The surface this binder covered was built mostly from loops, with exposed prolines, aromatic rings and stretches of open backbone, and a few charged side chains among them. It belonged to a solute-binding protein family 3/N-terminal domain-containing protein from Hyphomicrobiales. Every structure and every effect on binding here was a computed estimate, plausible perhaps, but never measured.

The target sequence was: MTRSSAPVSVAVAALLLSAGARPAHAQHLPDLVTQDVLRVCSDPGNMPFSERKGGGFENKIAQIVADELKVKLRYYWLTQGPGFVRNTLGTGLCDLIIGTSGGDIVQATNPYYRSAYVLVARKGELADLKRLDDPRLKDRQIGIIAGTPPSNRLSELKLVGERIHAYAPYAFGAERKHQTVAAEVIADLAEKKIDVAILWGPAAGWLAKQSGVPMDVVPLLHEPGRPPLTFRVSMGVRHNENDWKRSLNTVLRKRKADIEAVLREYEVPLLAEEDTKPLDAADE

The starting minibinder, 67 residues long, was: MKEEHKEIIEGFFKSPFGIHLNSKLDKELEKLYKELMEKAKNLSDEEFKKLFDEYAKKYSKIMLKHY

Here is the predicted structure of the unmutated complex.
């Protein structure tokens, strides 16, 4: 009959209790190096989309994703520009871009909203303005950001000359007053320096509201036979991260109403699916 | 390089409409950005302005290919 070694059992139990004392956490995130943290690639100064303080609509959508996945939210901050995807997703320092129009640069989720380039005018001054070929535009001061998709259409319509204000991202040698060029364009519209602005809708809606001047924000719908001015917006991940994309598609479906509420709060022009026709190859 | 000049270049190349770029456009613009950053070293404000205006025209030409 052996005497038991009870002291050893007590020491093992103490170690197990210490190892087991941690809070409940979310499930593992597939295809990702970092678990328990959603790492978002974002611009720290790009309102209404994003900012370091988390006040942009893409910041709020990122929080909805993190909440659904039951993980912490962290950012890798980089100013959006050439090489953004390569220097964020491509380095593995973050795993998600909230807003992208697709293409080959990322693997895209199912689209979660649709928007357009918009015409912006002071409310009531160009009633029922809907198209760039509206003859009322021939005599107006028009603001456009240089090199954006609508500029080719303006050239086709012979909307040229000194009344076309082509904004560059920064005025050379001038002190910056605005975080973005889109904000500068809307400020000039509010101050009657121009009569019409042509901007990306998700930027324009919020900026128009912030201006304090009532404005009409009118989507430029697809013209048959021309390049589209409407775009489907998805989240972006690295190519080959199929399980991660699948998880995000589930989140986007489940949290659709919450995400749409954020988009509407920020005055994002939301298009119905019929408003984006035809999108033959892009729909597939 | 003067910090002001760097900020002007970085702001100019900032995407004004979110991430709509395809990989060919992105690579072309990144090449232009890196070239400008290199050429802009140690320039006066007047020299920088001339160089920047040249590159703004190149940028616009590349962006029109996006269509």
């Amino acid at each position: 009959m052996t005497r038991s070694s009870a002291p050893v059992s007590v020491a093992v139990a103490a170690l197990l209790l210490s190892a087991g004392a941690r809070p409940a956490h979310a499930q593992h995130l597939p295809d990702l190096v970092t678990q328990d943290v959603l790492r978002v690639c974002s611009d720290p100064g790009n309102m209404p989309f994003s900012e370091r303080k988390g006040g942009g609509f893409e910041n709020k959508i990122a929080q909805i994703v993190a909440d659904e996945l039951k993980v912490k939210l962290r950012y890798y901050w980089l100013t959006q520009g050439p090489g953004f995807v390569r220097n964020t997703l491509g380095t593995g320092l973050c795993d998600l871009i909230i807003g992208t129009s697709g293409g080959d640069i990322v693997q895209a989720t199912n689209p979660y909203y649709r928007s357009a380039y918009v015409l912006v005018a002071r409310k009531g001054e160009l009633a029922d303005l809907k198209r760039l070929d509206d003859p009322r535009l021939k005599d107006r001061q028009i603001g456009i950001i240089a090199g954006t998709p609508p500029s080719n259409r303006l050239s086709e319509l012979k909307l040229v000359g000194e009344r076309i204000h082509a904004y560059a991202p920064y005025a050379f040698g001038a002190e910056r007053k605005h975080q973005t060029v889109a904000a500068e364009v809307i400020a000039d519209l509010a101050e009657k320096k121009i009569d019409v602005a042509i901007l990306w809708g998700p930027a324009a809606g919020w900026l128009a509201k912030q201006s304090g001047v009532p404005m009409d924000v009118v989507p430029l719908l697809h013209e048959p036979g021309r390049p589209p001015l409407t775009f489907r917006v998805s989240m972006g991940v690295r190519h080959n991260e199929n399980d991660w994309k699948r998880s995000l598609n589930t989140v986007l479906r489940k949290r659709k109403a919450d995400i749409e509420a954020v988009l509407r709060e920020y005055e994002v022009p939301l298009l119905a699916e019929e408003d984006t026709k035809p999108l033959d190859a892009a729909d597939e | 390089m003067k910090e002001e000049h760097k900020e002007i270049i970085e702001g100019f190349f900032k995407s004004p409409f979110g991430i709509h770029l395809n990989s060919k456009l992105d690579k072309e613009l990144e090449k232009l950005y890196k070239e400008l950053m290199e050429k802009a070293k140690n320039l006066s404000d007047e020299e920088f302005k001339k160089l920047f205006d040249e590159y703004a025209k190149k940028y616009s030409k590349i962006m029109l290919k996006h269509y």

The binder had three helices, with a long loop between the first two. From that loop, K14 formed a salt bridge with target D43, and F17 lay against target W200. The second helix covered target P82 and R86, while the first and third met around target F172. Each candidate was made from, and compared with, the best design up to that point, the parent sequence.

The first candidate carried two loop mutations, I19->P and L21->A, and came out ahead in the prediction. Binder I19 had touched target F84, I97 and T100; proline kept F84 and added Q80. Binder L21 had only grazed the surface, whereas alanine made backbone hydrogen bonds with target D104 and I105 and touched V106. This comparison alone could not divide the credit, and both mutations entered the parent sequence.

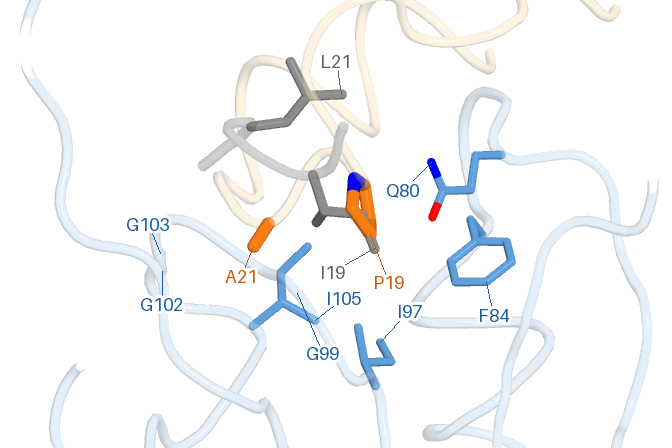
I19->P and L21->A near target Q80, F84 and I105, with old side chains gray, new ones orange and target residues blue. These views use one predicted model apiece and draw its polar contacts as dashes; a bond that most other predictions lack is treated as absent in the text.

E4->K, in the first helix, was expected to reduce affinity and was dropped. Neither side chain held a steady contact with the target. Elsewhere, binder I8 lost target F172, while binder F52 gained target Y170. Placing a positive charge near target R176 may have been unfavorable.

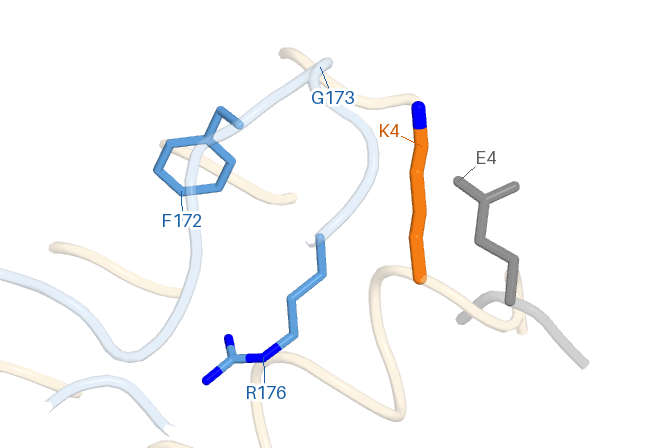
E4->K with target F172, G173 and R176.

For S15->V with D26->E, the predicted effect was strongly negative. Binder S15 had paired its backbone with target Q80, and binder D26 had hydrogen-bonded to the backbone of target G83 and formed a salt bridge with R86. The candidate could not be placed reliably, leaving it unclear whether the branched valine or the longer acid was responsible.

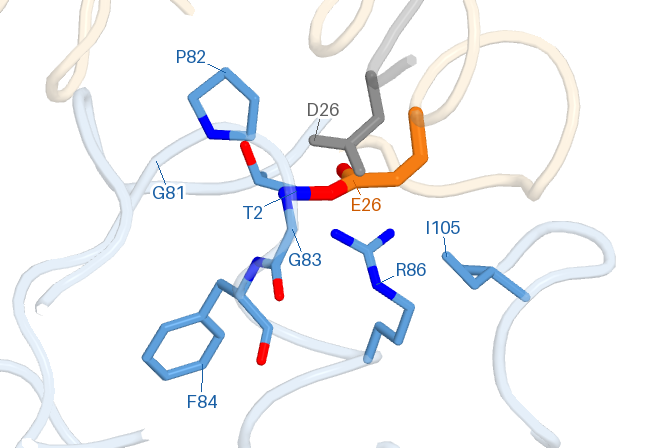
D26->E beside target G83, R86 and I105.

A candidate combining F12->L, S15->P and H20->Y was expected to be a much weaker binder. Binder F12 had rested on target A168 and P169, and binder H20 had made only glancing contact. No dependable arrangement emerged. Proline lacks a backbone NH and might have disturbed the pairing of position 15 with target Q80, though it was not tested alone.

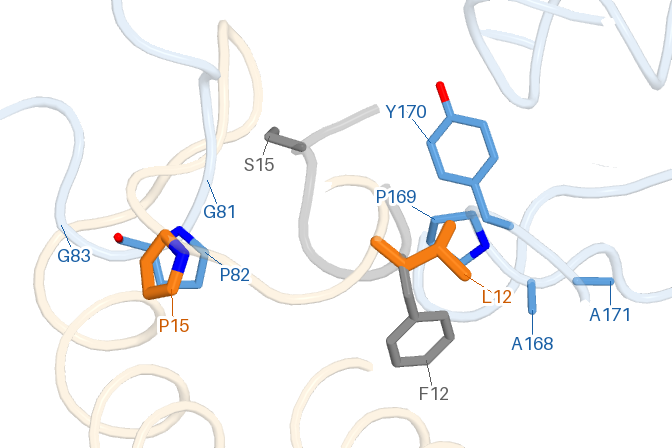
F12->L and S15->P laid onto the parent's pose, with target P82, A168 and P169.

Restoring leucine with A21->L left predicted affinity about unchanged, and the parent sequence kept alanine. The backbone bonds to target D104 and I105 disappeared, while binder F17 gained target P149 and binder E30 bonded to target N87. Since this candidate differed from the start only by P19, the proline probably accounted for the earlier gain.

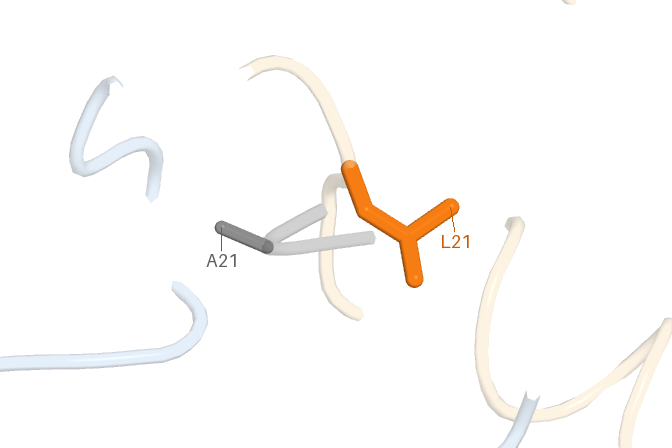
A21->L, with the old binder laid onto the new pose and no target residue close enough to draw.

G11->E, in the first helix, was expected to enhance affinity. Glycine had scarcely reached target P169 and Y170, but glutamate extended to target T180, and binder E4 gained a hydrogen bond to the backbone of target G173. The added reach may have helped, as may glutamate's greater preference for a helix. E11 joined the parent sequence.

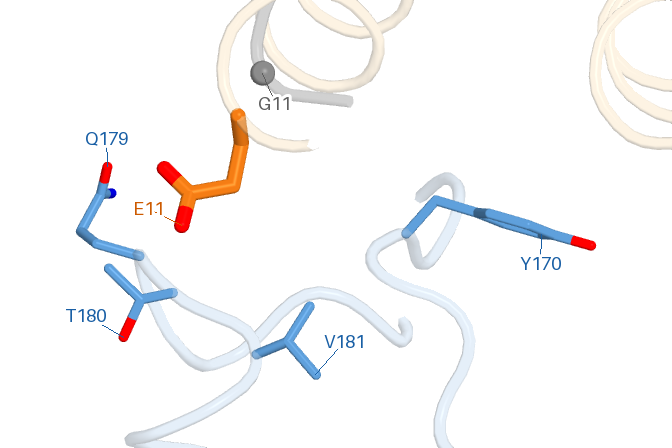
G11->E among target Y170, T180 and V181.

Together, E4->A, N22->H and Y67->F came out far behind in the prediction. Binder E4 had touched target F172 and R176 besides bonding to G173, binder N22 had skimmed the loop around target D104, and binder Y67 had leaned on target P149. Alanine could not replace glutamate's polar side chain, but without a trustworthy complex no single mutation could be blamed.

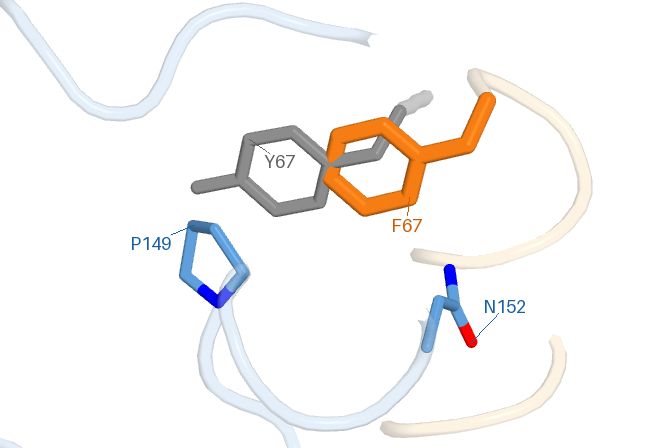
Y67->F laid onto the parent's pose, near target P149 and N152.

The pair P16->I and E30->I was expected to reduce affinity sharply. Binder P16 had only brushed target Y117 and W200, while binder E30 had touched target P82 and paired with R86. The new contacts could not be established. Losing proline's restraint on the loop, losing the salt bridge, or both could explain the result.

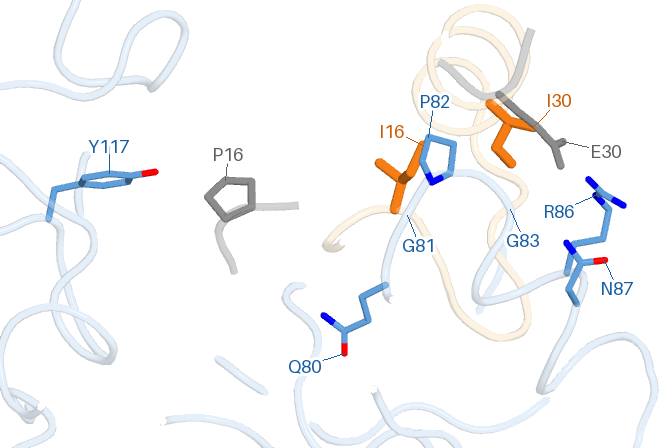
P16->I and E30->I laid onto the parent's pose, with target P82, R86 and Y117.

With D26->F alone, in the second helix, the predicted effect was strongly negative. Aspartate had sat against target P82 and I105 while accepting a hydrogen bond from the backbone of G83. The phenylalanine candidate found no convincing placement. Its ring could not make that bond and was perhaps too large for the space.

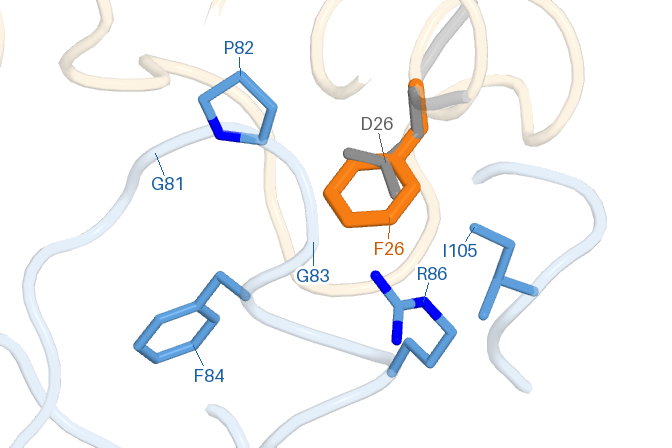
D26->F laid onto the parent's pose, beside target P82, G83 and I105.

D26->T, at the same position, was expected to give a far weaker binder. Threonine made only faint contact with target P82 and I105 and lacked the bond to G83. The binder shifted, and its E4 and E11 lost contacts as well. Bulk alone therefore seemed an insufficient explanation: taken with phenylalanine and glutamate, threonine suggested a need for aspartate's particular combination of length and charge.

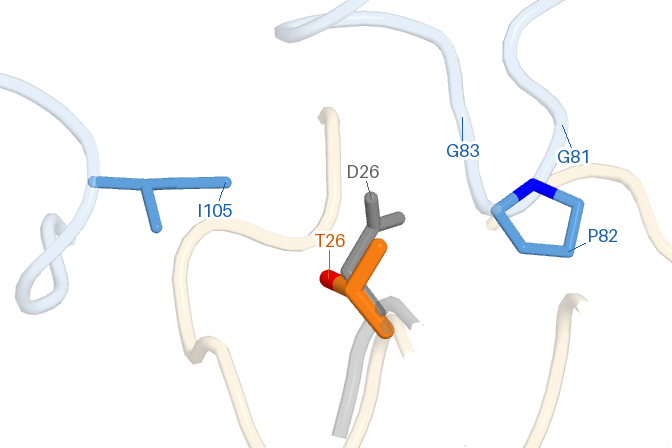
D26->T with target G81, P82, G83 and I105.

The combination of E11->G, F12->Y and A21->L came out behind in the prediction. Glycine gave up target T180, and leucine lost the backbone bonds to target D104 and I105. Tyrosine kept target P169 and added A168. Undoing the helpful glutamate plausibly contributed, although the three effects were not separated.

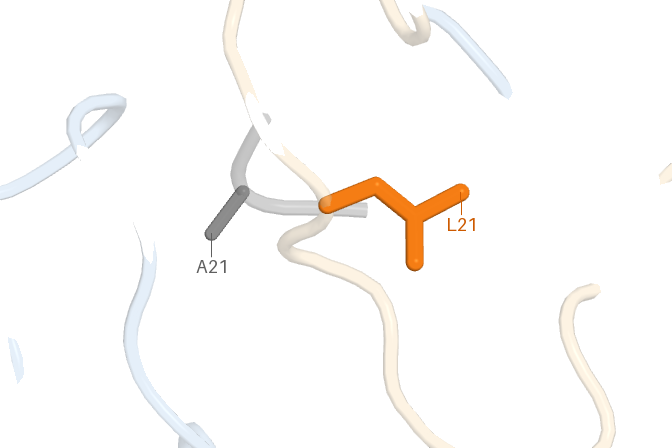
A21->L, with the old binder laid onto the new pose and no target residue within drawing distance.

Another candidate, with E10->D, F13->W and E30->R, was expected to bind much more weakly. Binder E10 had lightly touched target T79, and binder F13 and E30 had both contacted target P82. With no reliable placement to inspect, I could only infer that tryptophan crowded that proline, or that arginine repelled target R86, the former partner of binder E30.

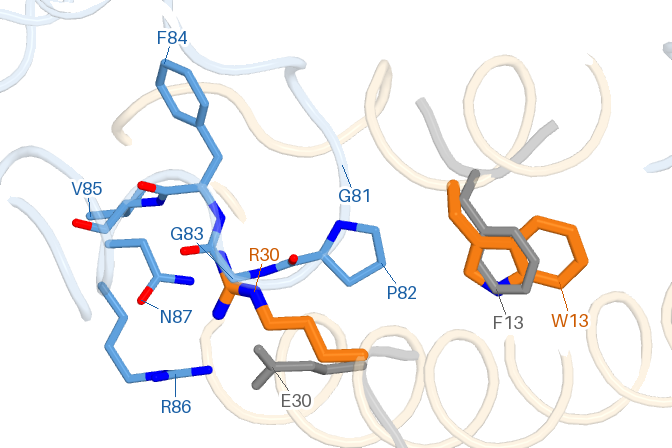
F13->W and E30->R laid onto the parent's pose, around target P82 and R86.

A21->F with Y67->I had a large negative predicted effect. Position 21 left target G103 through V106, backbone bonds included, and its new ring lay on target P149. Position 67 moved from that proline to target G147, and binder E4 lost target F172 and G173. The new hydrophobic contacts apparently did not make up for those lost.

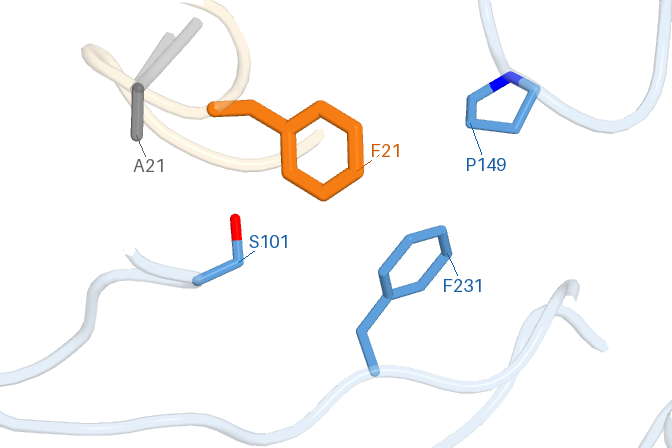
A21->F, with the old binder laid onto the new pose, near target S101, P149 and F231.

A21->L was then tried alone on the parent sequence containing E11, and it came out far behind in the prediction. Alanine had held its backbone against target D104 and I105; with leucine, the complex became uncertain. The same mutation had been neutral when position 11 was glycine, so its effect seemed to depend on the rest of the binder. The contacts did not explain that difference.

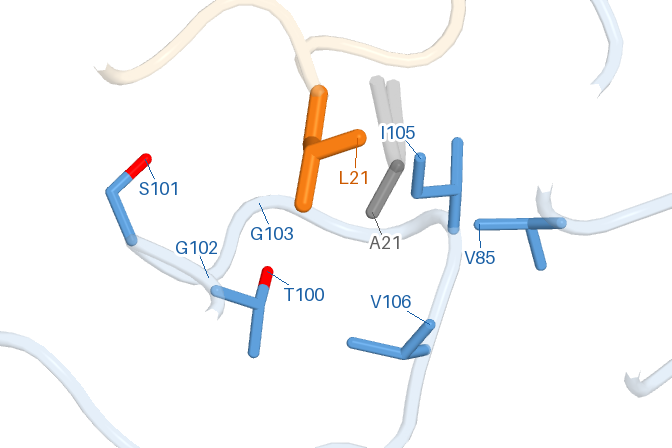
A21->L beside target G103, I105 and V106.

The loop mutation F17->H was expected to enhance affinity greatly. Phenylalanine had rested against target S101, W200 and F231. Histidine kept both aromatic neighbors, added target P149 and Y117, and formed a hydrogen bond with Y117. This site seemed to suit a flat ring that also offered a polar partner to the tyrosine hydroxyl. H17 was carried forward, although binder A21 and Y67 lost some packing.

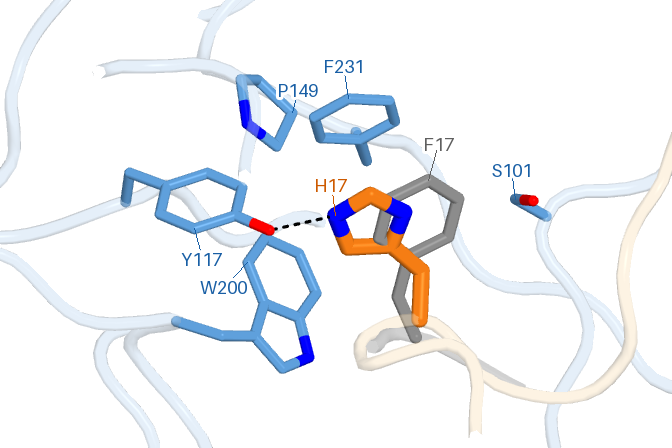
F17->H among target Y117, P149, W200 and F231.

For Y33->M with L64->K, the predicted effect was heavily negative. Binder Y33 had lain against target P82, which methionine hardly reached, and neither residue at position 64 had a steady target contact. Binder H17 also lost target F231, and the backbone of binder P16 lost a hydrogen bond to target W200. Either mutation might have disturbed how the helices supported the loop.

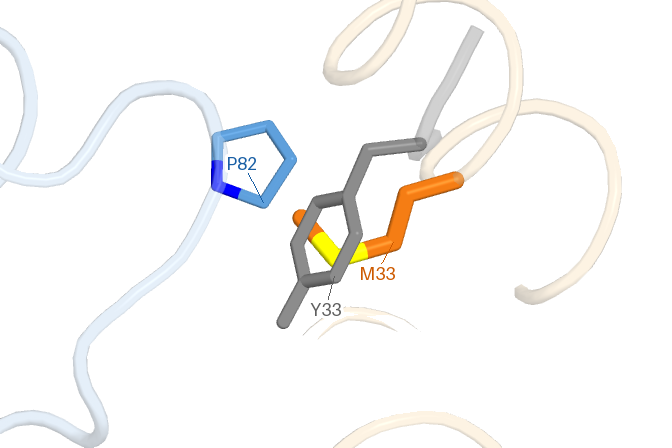
Y33->M next to target P82.

The candidate with F12->L, H20->Y and D53->E was expected to be a stronger binder, and it became the parent sequence. Leucine retained target P169, tyrosine extended histidine's contact with target P82 to G81, and glutamate lay against target Y170 where aspartate had hydrogen-bonded. Binder E4 gained a salt bridge with target R176, and binder S15 regained its backbone pairing with target Q80. No single mutation could take the credit. Two had appeared earlier alongside S15->P, which cast further suspicion on that proline, although the backgrounds differed.

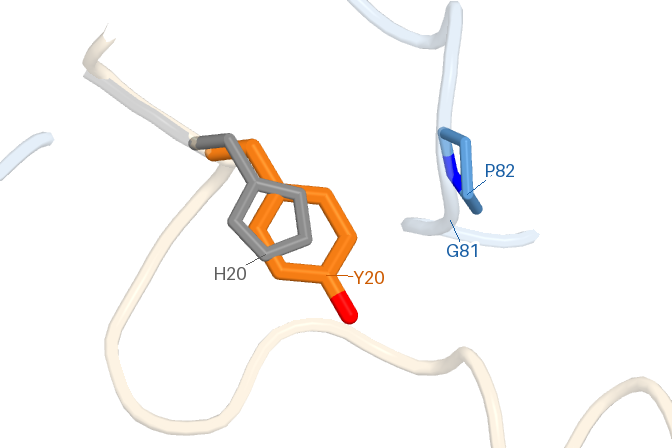
H20->Y beside target G81 and P82.

That candidate was the best overall, and was expected to bind far more strongly than the start. It carried G11->E, F12->L, F17->H, I19->P, H20->Y, L21->A and D53->E, and its interface was predicted with confidence.

Its sequence was: MKEEHKEIIEELFKSPHGPYANSKLDKELEKLYKELMEKAKNLSDEEFKKLFEEYAKKYSKIMLKHY

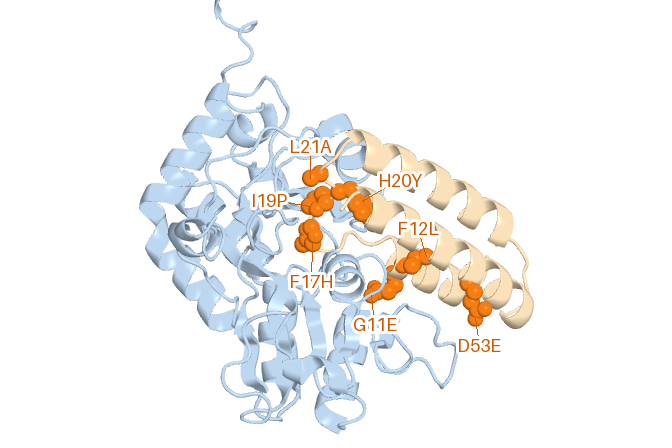
The whole final complex, with the target pale blue, the binder pale orange and side chains that differ from the start as orange spheres.

So what did this target want from a binder? In the binder's long loop, the predictions favored histidine at 17, a polar ring among target Y117, W200 and F231, and proline at 19 against target F84. They favored keeping small residues at 15 and 21, where the binder's backbone paired with target Q80, D104 and I105. Binder K14 supplied a positive charge for target D43, though it was never varied.

On the helices, the predictions favored aspartate at 26 for the backbone of target G83 and glutamate at 11 for target T180 and V181, with glutamates at 4 and 30 facing target R176 and R86. Binder F13, Y20 and L29 gave target P82 a largely hydrophobic cover, as binder I8, L12, F48 and F52 did for the target loop from P169 to F172.

The predictions argued against replacing binder D26, placing positive charges opposite the target's arginines, or adding bulk at binder position 21. Less certainly, because those mutations came in groups, they also argued against disturbing binder S15, P16 and Y33.